Editing a minibinder against a UspA-like protein

The target was the universal stress protein UspA-like protein from Salinarchaeum.

Target sequence: MSYLVPFDDSPLSRTALRRAGEFGRVMDERVVALVVVPPSTDYAREKGWIDPGEPYDADRIERGLRAAAREIAPDAEVRVETTEETDYRASMTTDVVRRIRQVAGDLEASVLFIGTANAGSVVTPVASVGSPVSDDPQYDVHLVRHADEDLAD

Starting minibinder sequence: MKKYVEVEVDGKKYRIDLDNKIVSVDEDGVRILVNPDKDDGKREIVAIMKDGKIVKKTVEIKEE

Folding the sequences together gives this model.
Amino acid sequence: MSYLVPFDDSPLSRTALRRAGEFGRVMDERVVALVVVPPSTDYAREKGWIDPGEPYDADRIERGLRAAAREIAPDAEVRVETTEETDYRASMTTDVVRRIRQVAGDLEASVLFIGTANAGSVVTPVASVGSPVSDDPQYDVHLVRHADEDLAD
Amino acid sequence: MKKYVEVEVDGKKYRIDLDNKIVSVDEDGVRILVNPDKDDGKREIVAIMKDGKIVKKTVEIKEE
Repeated sequence: MSYLVPFDDSPLSRTALRRAGEFGRVMDERVVALVVVPPSTDYAREKGWIDPGEPYDADRIERGLRAAAREIAPDAEVRVETTEETDYRASMTTDVVRRIRQVAGDLEASVLFIGTANAGSVVTPVASVGSPVSDDPQYDVHLVRHADEDLAD
Repeated sequence: MKKYVEVEVDGKKYRIDLDNKIVSVDEDGVRILVNPDKDDGKREIVAIMKDGKIVKKTVEIKEE
């Protein structure tokens, strides 16, 4: 059983990771920061992982995000994933959300710690919008709505 | 029938519905986690206050 934190180094995702680290220490639970790095220069720029004009370099991006995550939650495991092209109408955000849900299932995560802007539409995991919730992933969501002041840009 | 837990922390009472996907509180420096462990009729609650104070409680699941 583990806590899963989608992490993109936004203020809300940094705060969510801090929460998971705090609760993980208290509850003696494994914490996994999940970094999804799709193969998209535009996505990486929108996330602020690279500067305008900087070439896409997945290894450099991964190293930076691992360092950022460990600065916030030094005991967390950092898992880096990419996306697969699996949907003809999917946006890059939808692919990222699908990957997050897959990893949550694979790890049998008990709680996802999510900032409202984190990973785009992860919160609308359809489960709450009238899908057959009996088939839903078995995790609860800890939602962070406000970034801690010292983690805000 | 709705299932919920109640917990009082630092003089304030919280009700957390267990039927919701979002089963937590995180506002105004107070953060409360409901442990999803399978204890028959009870849940462990962990609250962390703004000042870092930690409160752990086991509360009964209630129905209405």

All structures and effects on binding described here came from a structure prediction model, not from laboratory experiments.

The first variant made the edit I22V, at a binder loop residue that rested against the target's V141 and L143. Predicted affinity was lower than for the starting design, which remained the reference, meaning the best design so far. Valine reached L143 but not V141, so the shorter side chain probably covered this hydrophobic patch less well in this pose.

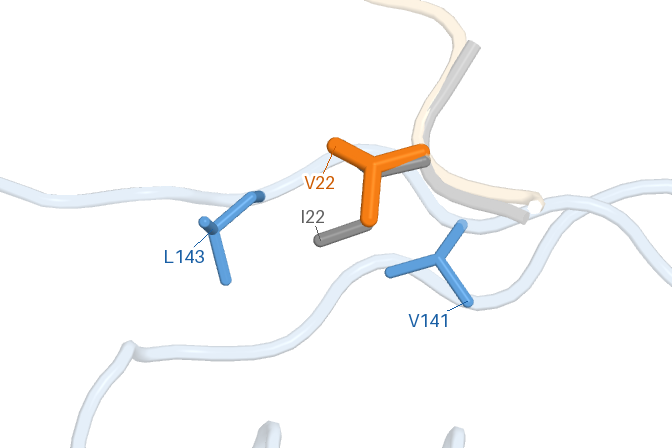
Binder edit I22V beside target V141 and L143, with the old side chain in gray, the new one in orange and target residues in blue. In every panel, a dashed line is a polar contact in that particular model; some don't hold up in repeat predictions, and the text doesn't count them.

The next variant combined K21A, V23A and I32T. In the binder's loop, K21 hydrogen-bonded to the backbone of target P137 and Y139, V23 lay against target D140, and both paired backbones with target V141. The binder's strand residue I32 only grazed target F23 and H142. The predicted effect was strongly negative. No reliable pose emerged, perhaps because the trimmed loop lost its grip, though no single edit could be blamed.

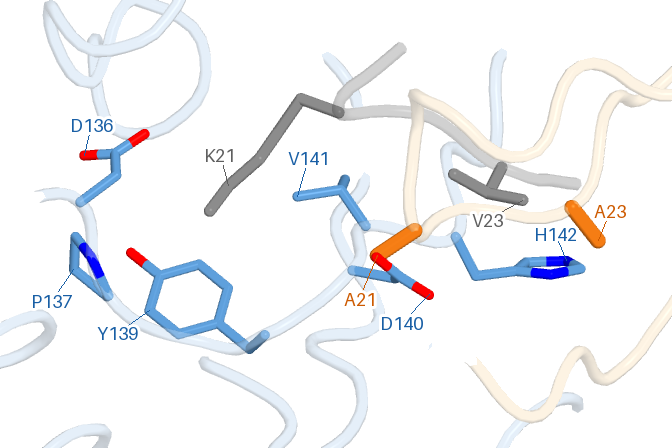
K21A and V23A laid onto the reference pose, near target P137, Y139, D140 and V141.

V25Y, D26Y and I32F put aromatic rings on the binder's strands. V25 and I32 had hardly met the target, whereas D26 formed a salt bridge with target R19 and a hydrogen bond to target H142. This set was expected to hurt binding. Y26 still bonded to H142, but the salt bridge vanished, as did binder S24's bond to H142. The other rings added no real contact, so the variant seemed to give up polar interactions for little return.

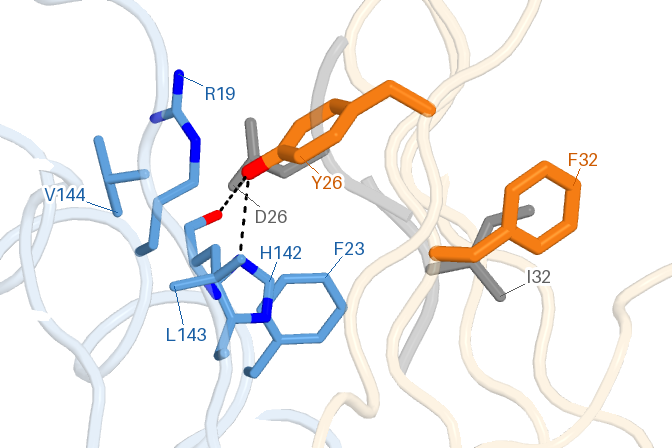
D26Y and I32F with target R19, F23 and H142.

Then came V23A, P36K and V46E. Binder V23 adjoined target D140, P36 sat against target S110 and V111, and V46 covered F23, V26 and M27 on a target helix. Predicted affinity was far lower, and the binder could not be placed with confidence. Burying a glutamate against hydrophobic residues is usually costly, but the other edits may have contributed too.

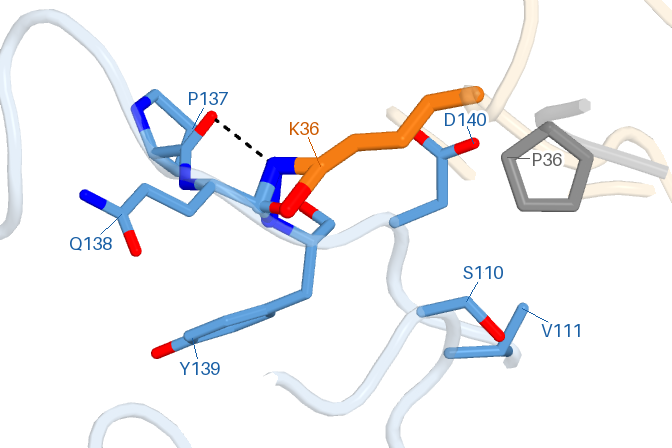
P36K near target S110, V111 and D140.

K21L replaced the binder lysine that bonded to the backbone of target P137 and Y139. It was expected to hurt badly. Leucine touched target V141, but the hydrogen bonds at this position disappeared, along with binder V23's backbone pairing to V141. A side chain with no hydrogen bond donor apparently left the loop poorly anchored.

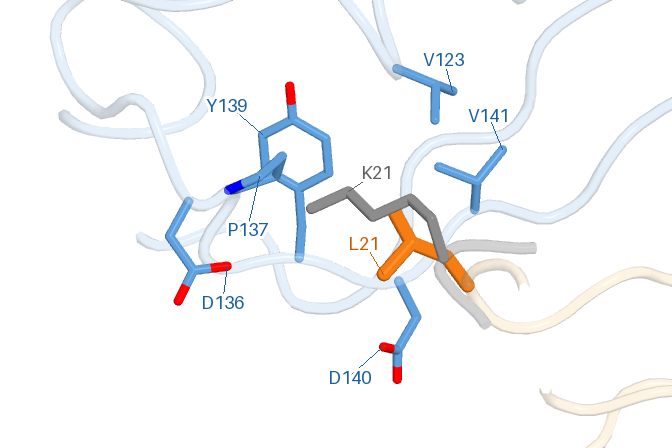
K21L among target P137, Y139 and V141.

V23I enlarged the binder loop residue that leaned on target D140 and paired backbones with target V141. The predicted effect was positive, and this variant became the reference. Isoleucine kept the same contacts. Its extra carbon may have improved the fit, but the contacts alone did not explain the gain.

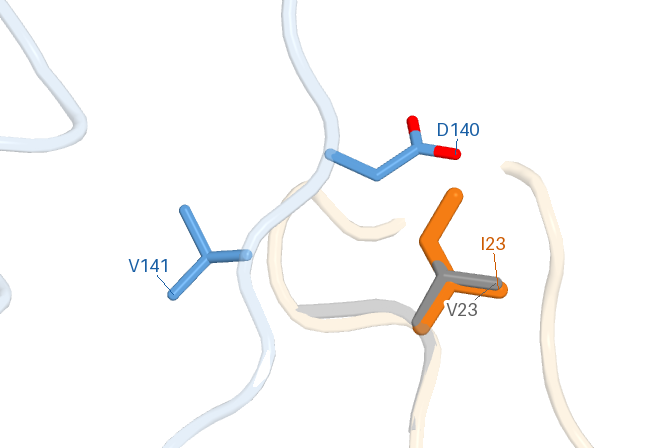
V23I next to target D140 and V141.

On that reference, K21R changed the binder lysine whose side chain now bonded to the backbone of target P137. Predicted affinity came out much lower. Arginine bonded to the backbone of target Y139 instead and kept the pairing with V141. Charge was conserved, so the bulkier tip may have suited this loop arrangement poorly, although the shift seemed small for such a penalty.

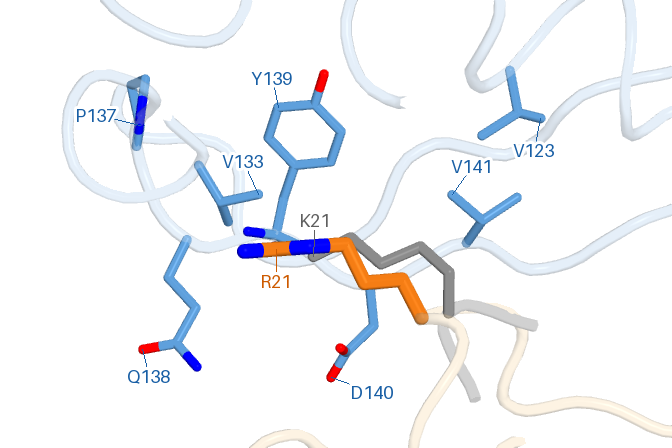
K21R with target P137, Y139 and V141.

I54L moved the branch point of a binder strand residue that touched target V26. The edit was expected to hurt considerably. Yet leucine reached target E22 and F23 as well as V26, so lost contact was not the explanation. Isoleucine branches next to the backbone, a shape that suits strands, and that may have mattered more.

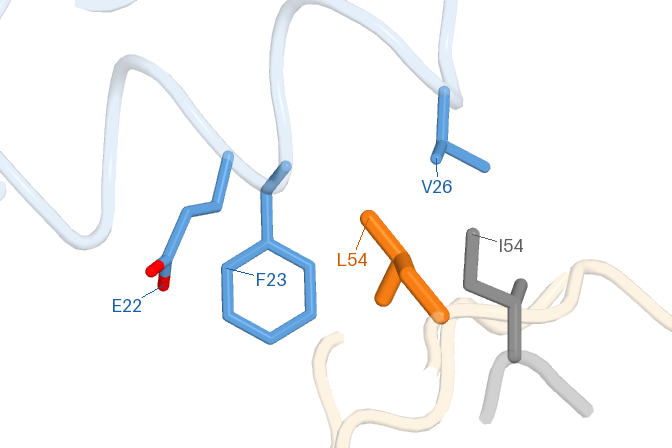
I54L facing target E22, F23 and V26.

I22Y placed a ring where the binder's isoleucine met target V141 and L143. Its predicted effect was large and negative. Tyrosine retained only L143, suggesting that it was too bulky to settle into the same spot.

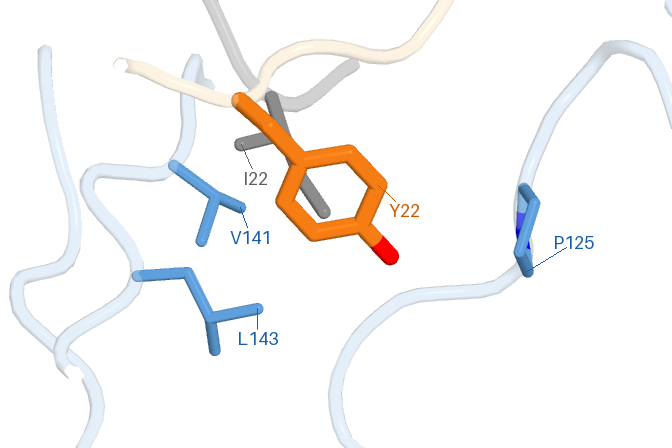
I22Y near target P125, V141 and L143.

I22V was then tried with I23 in place, again shortening the binder residue that lay on target V141 and L143. Predicted affinity was essentially unchanged, and the reference stayed. Valine now touched target R145 instead. That new contact may have offset the loss, which would make the cost of a smaller side chain dependent on the pose.

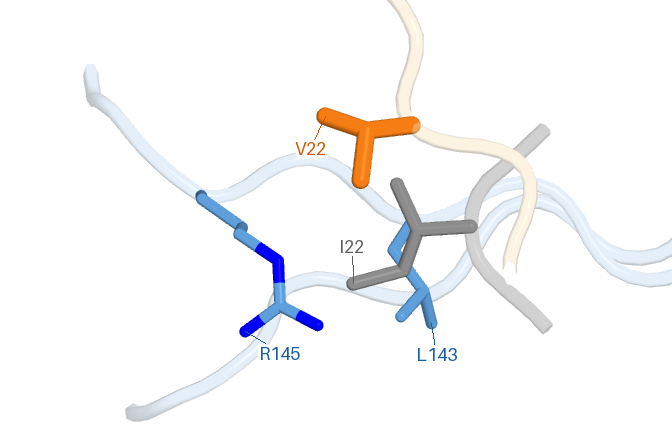
I22V near target L143 and R145, with the old binder laid onto the new pose.

R43E reversed the charge of a binder strand residue that only brushed target D140. For this variant, predicted affinity was far lower. Glutamate made no consistent contact with the target. Charges act at a distance, so repulsion from D140 was a plausible cause even without close contact.

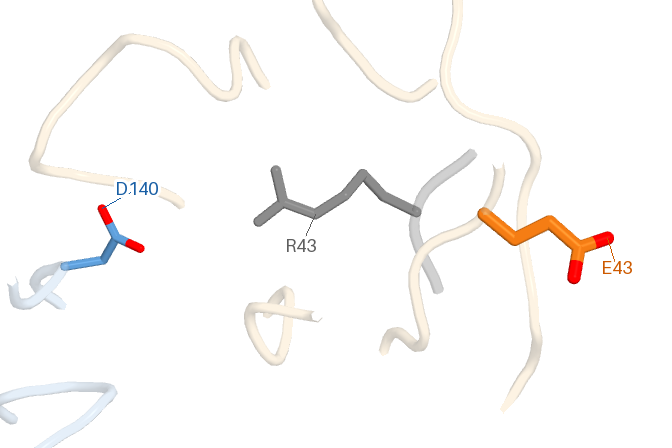
R43E and target D140.

I48R introduced a charge where a binder strand lay against E22 and F23 of the target helix. It was expected to help, and it was carried forward. Arginine kept the F23 contact and formed a salt bridge with target D148, probably because its long stem could cover the ring while its tip reached the acid. Elsewhere, binder I22 gained target V123 and binder D26 bonded to the backbone of target R145, while binder R31 lost its salt bridge with E22.

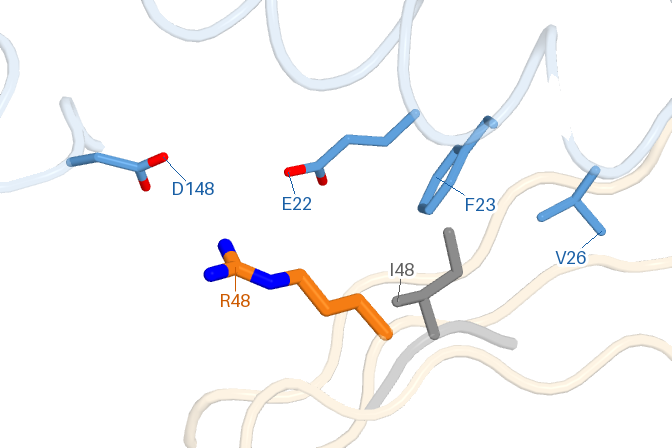
I48R with target E22, F23 and D148.

K21R returned on this new reference, where the binder lysine bonded to the backbone of target Y139 and lay against Y139 and V141. The predicted effect was negative. Arginine kept the backbone pairing with V141 and still touched Y139, but lost the bond to Y139's backbone. A new salt bridge between binder R43 and target D140 apparently did not compensate.

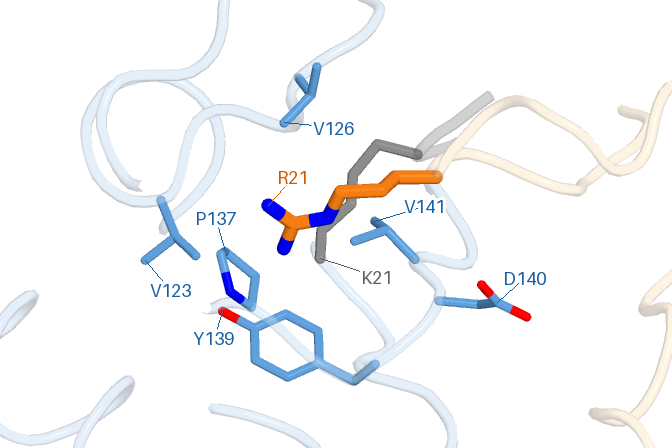
K21R beside target Y139, D140 and V141.

I23P altered the binder residue that contacted target D140 and paired backbones with target V141. Predicted affinity was lower. Proline stayed against D140 but, lacking an amide hydrogen, gave up the backbone bond. Binder K21 also lost target Y139 and binder I22 lost target V123, which suggested a loop less well seated in this setting.

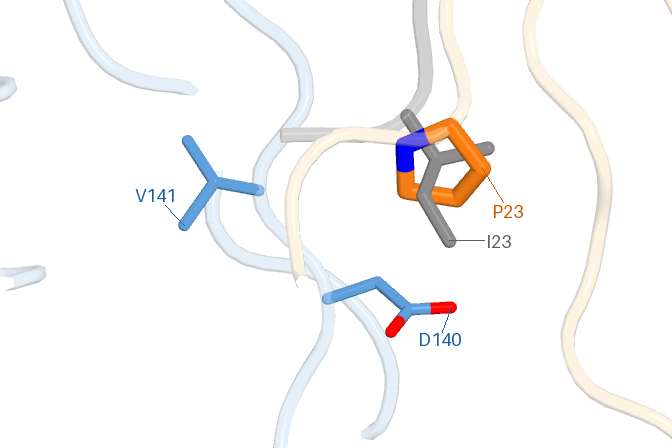
I23P at target D140 and V141.

Another variant combined R31D, L33I and E44M on the binder's strands. R31 sat against the like-charged target R19, L33 nestled among target Y3, F23, V111 and H142, and E44 touched target M27. Together the edits were expected to hurt greatly. D31 formed a salt bridge with R19, but binder D26 lost its own. I33 gained target F113 while losing Y3 and V111, and M44 stayed on M27. Competition for R19 or poorer hydrophobic filling could each have been responsible.

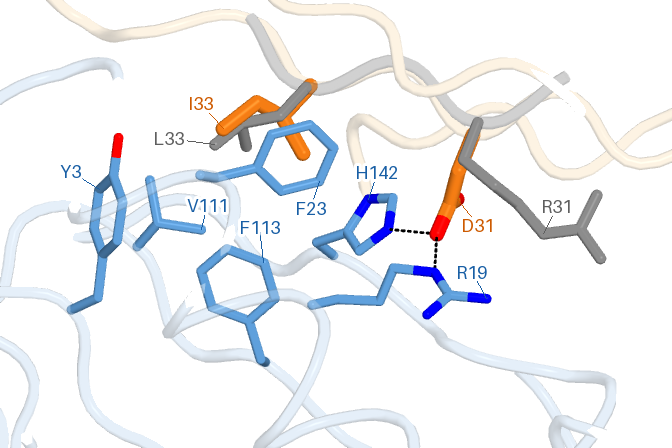
L33I and R31D with target Y3, R19, F23, V111, F113 and H142.

I22L, N35Y and K56W followed. Binder I22 touched target V123, V141 and L143, N35 hydrogen-bonded to target Y3 and E29, and K56 lay along target V26 and M27. The predicted effect was sharply negative, with no trustworthy pose. The new rings may have crowded the interface, but the edits could not be judged separately.

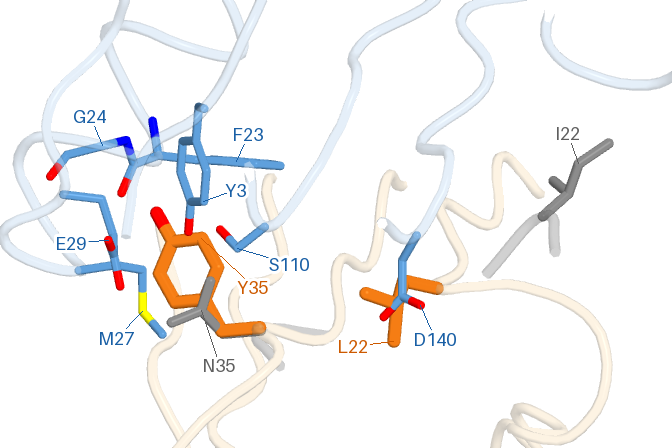
N35Y and I22L laid onto the reference pose, near target Y3, M27, E29 and D140.

I54H swapped a binder isoleucine that now touched target E22. Predicted affinity was much lower. Like leucine earlier, histidine reached target E22, F23 and V26, again hinting that isoleucine's shape mattered more than reach. Binder R48 also lost its salt bridge with target D148, which passed to binder R31, and binder D26 lost its bond to target R145.

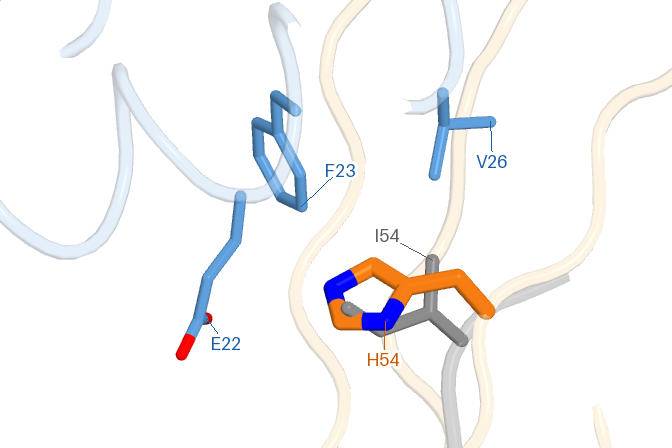
I54H against target E22, F23 and V26.

K21R, I23P and R31A were then made together. Binder K21 bonded to target Y139, I23 lay on target D140, both paired backbones with target V141, and R31 sat close to the positive target R19. The combination was expected to help and became the reference. R21 kept only the backbone pairing, P23 stayed on D140, and A31 touched R19 without repelling it. Binder I32 gained a backbone hydrogen bond to target H142, and binder I54 gained target F23 and V26.

K21R and I23P had each been predicted to hurt on the same reference, so their effects depended on context. Relieving the repulsion at R19 may have let the binder settle differently, but R31A was never tried alone and could not be given the credit.

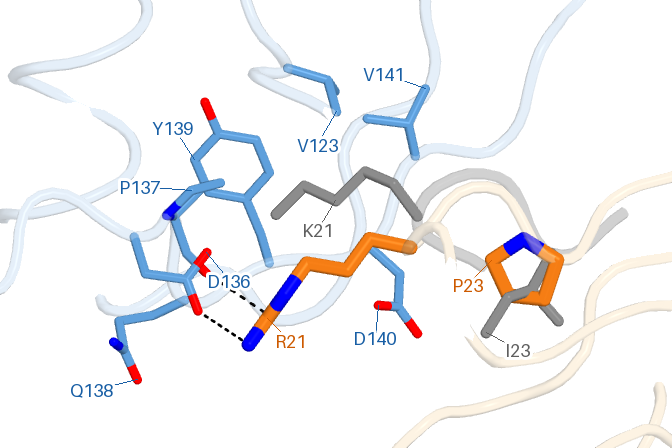
K21R and I23P along target Y139, D140 and V141.

That variant was the best overall, with a confidently modelled interface and far higher predicted affinity than the start. It carried the net edits K21R, V23P, R31A and I48R.

Final sequence: MKKYVEVEVDGKKYRIDLDNRIPSVDEDGVAILVNPDKDDGKREIVARMKDGKIVKKTVEIKEE

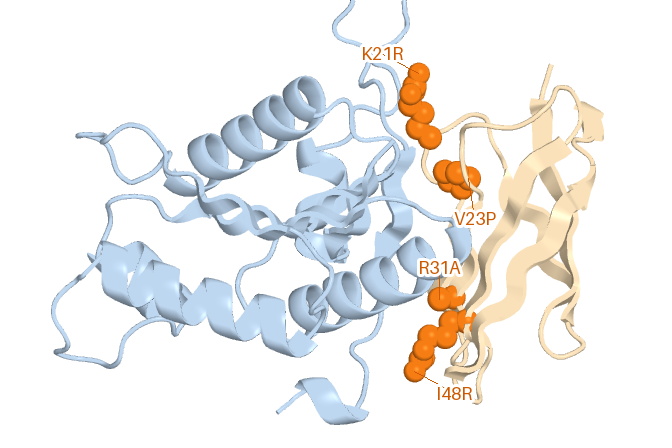
The final complex, with the target in pale blue, the binder in pale orange and the side chains that differ from the start as orange spheres.

The predictions favored a binder that followed the target's strand from D140 to L143 while covering the helix bearing F23, V26 and M27. Along the strand, binder position 21 paired backbones with V141 and suited a long, basic residue: lysine, or arginine only alongside P23 and A31. Isoleucine at 22 fitted target V123, V141 and L143 best, and position 23 took isoleucine or, in that same combination, proline. Over the helix and its neighbors, the favored design kept hydrophobic side chains at binder L33, V46 and I54, with P36 against target S110 and V111.

Around that core, the predictions favored complementary polar groups: binder D26 for target R19, N35 for target Y3 and E29, and R48 for target E22 and D148, with a small, neutral residue at binder position 31 in the best combination. They argued against leucine at 21, tyrosine at 22, glutamate at 43, and leucine or histidine at 54, even where a replacement touched more of the target.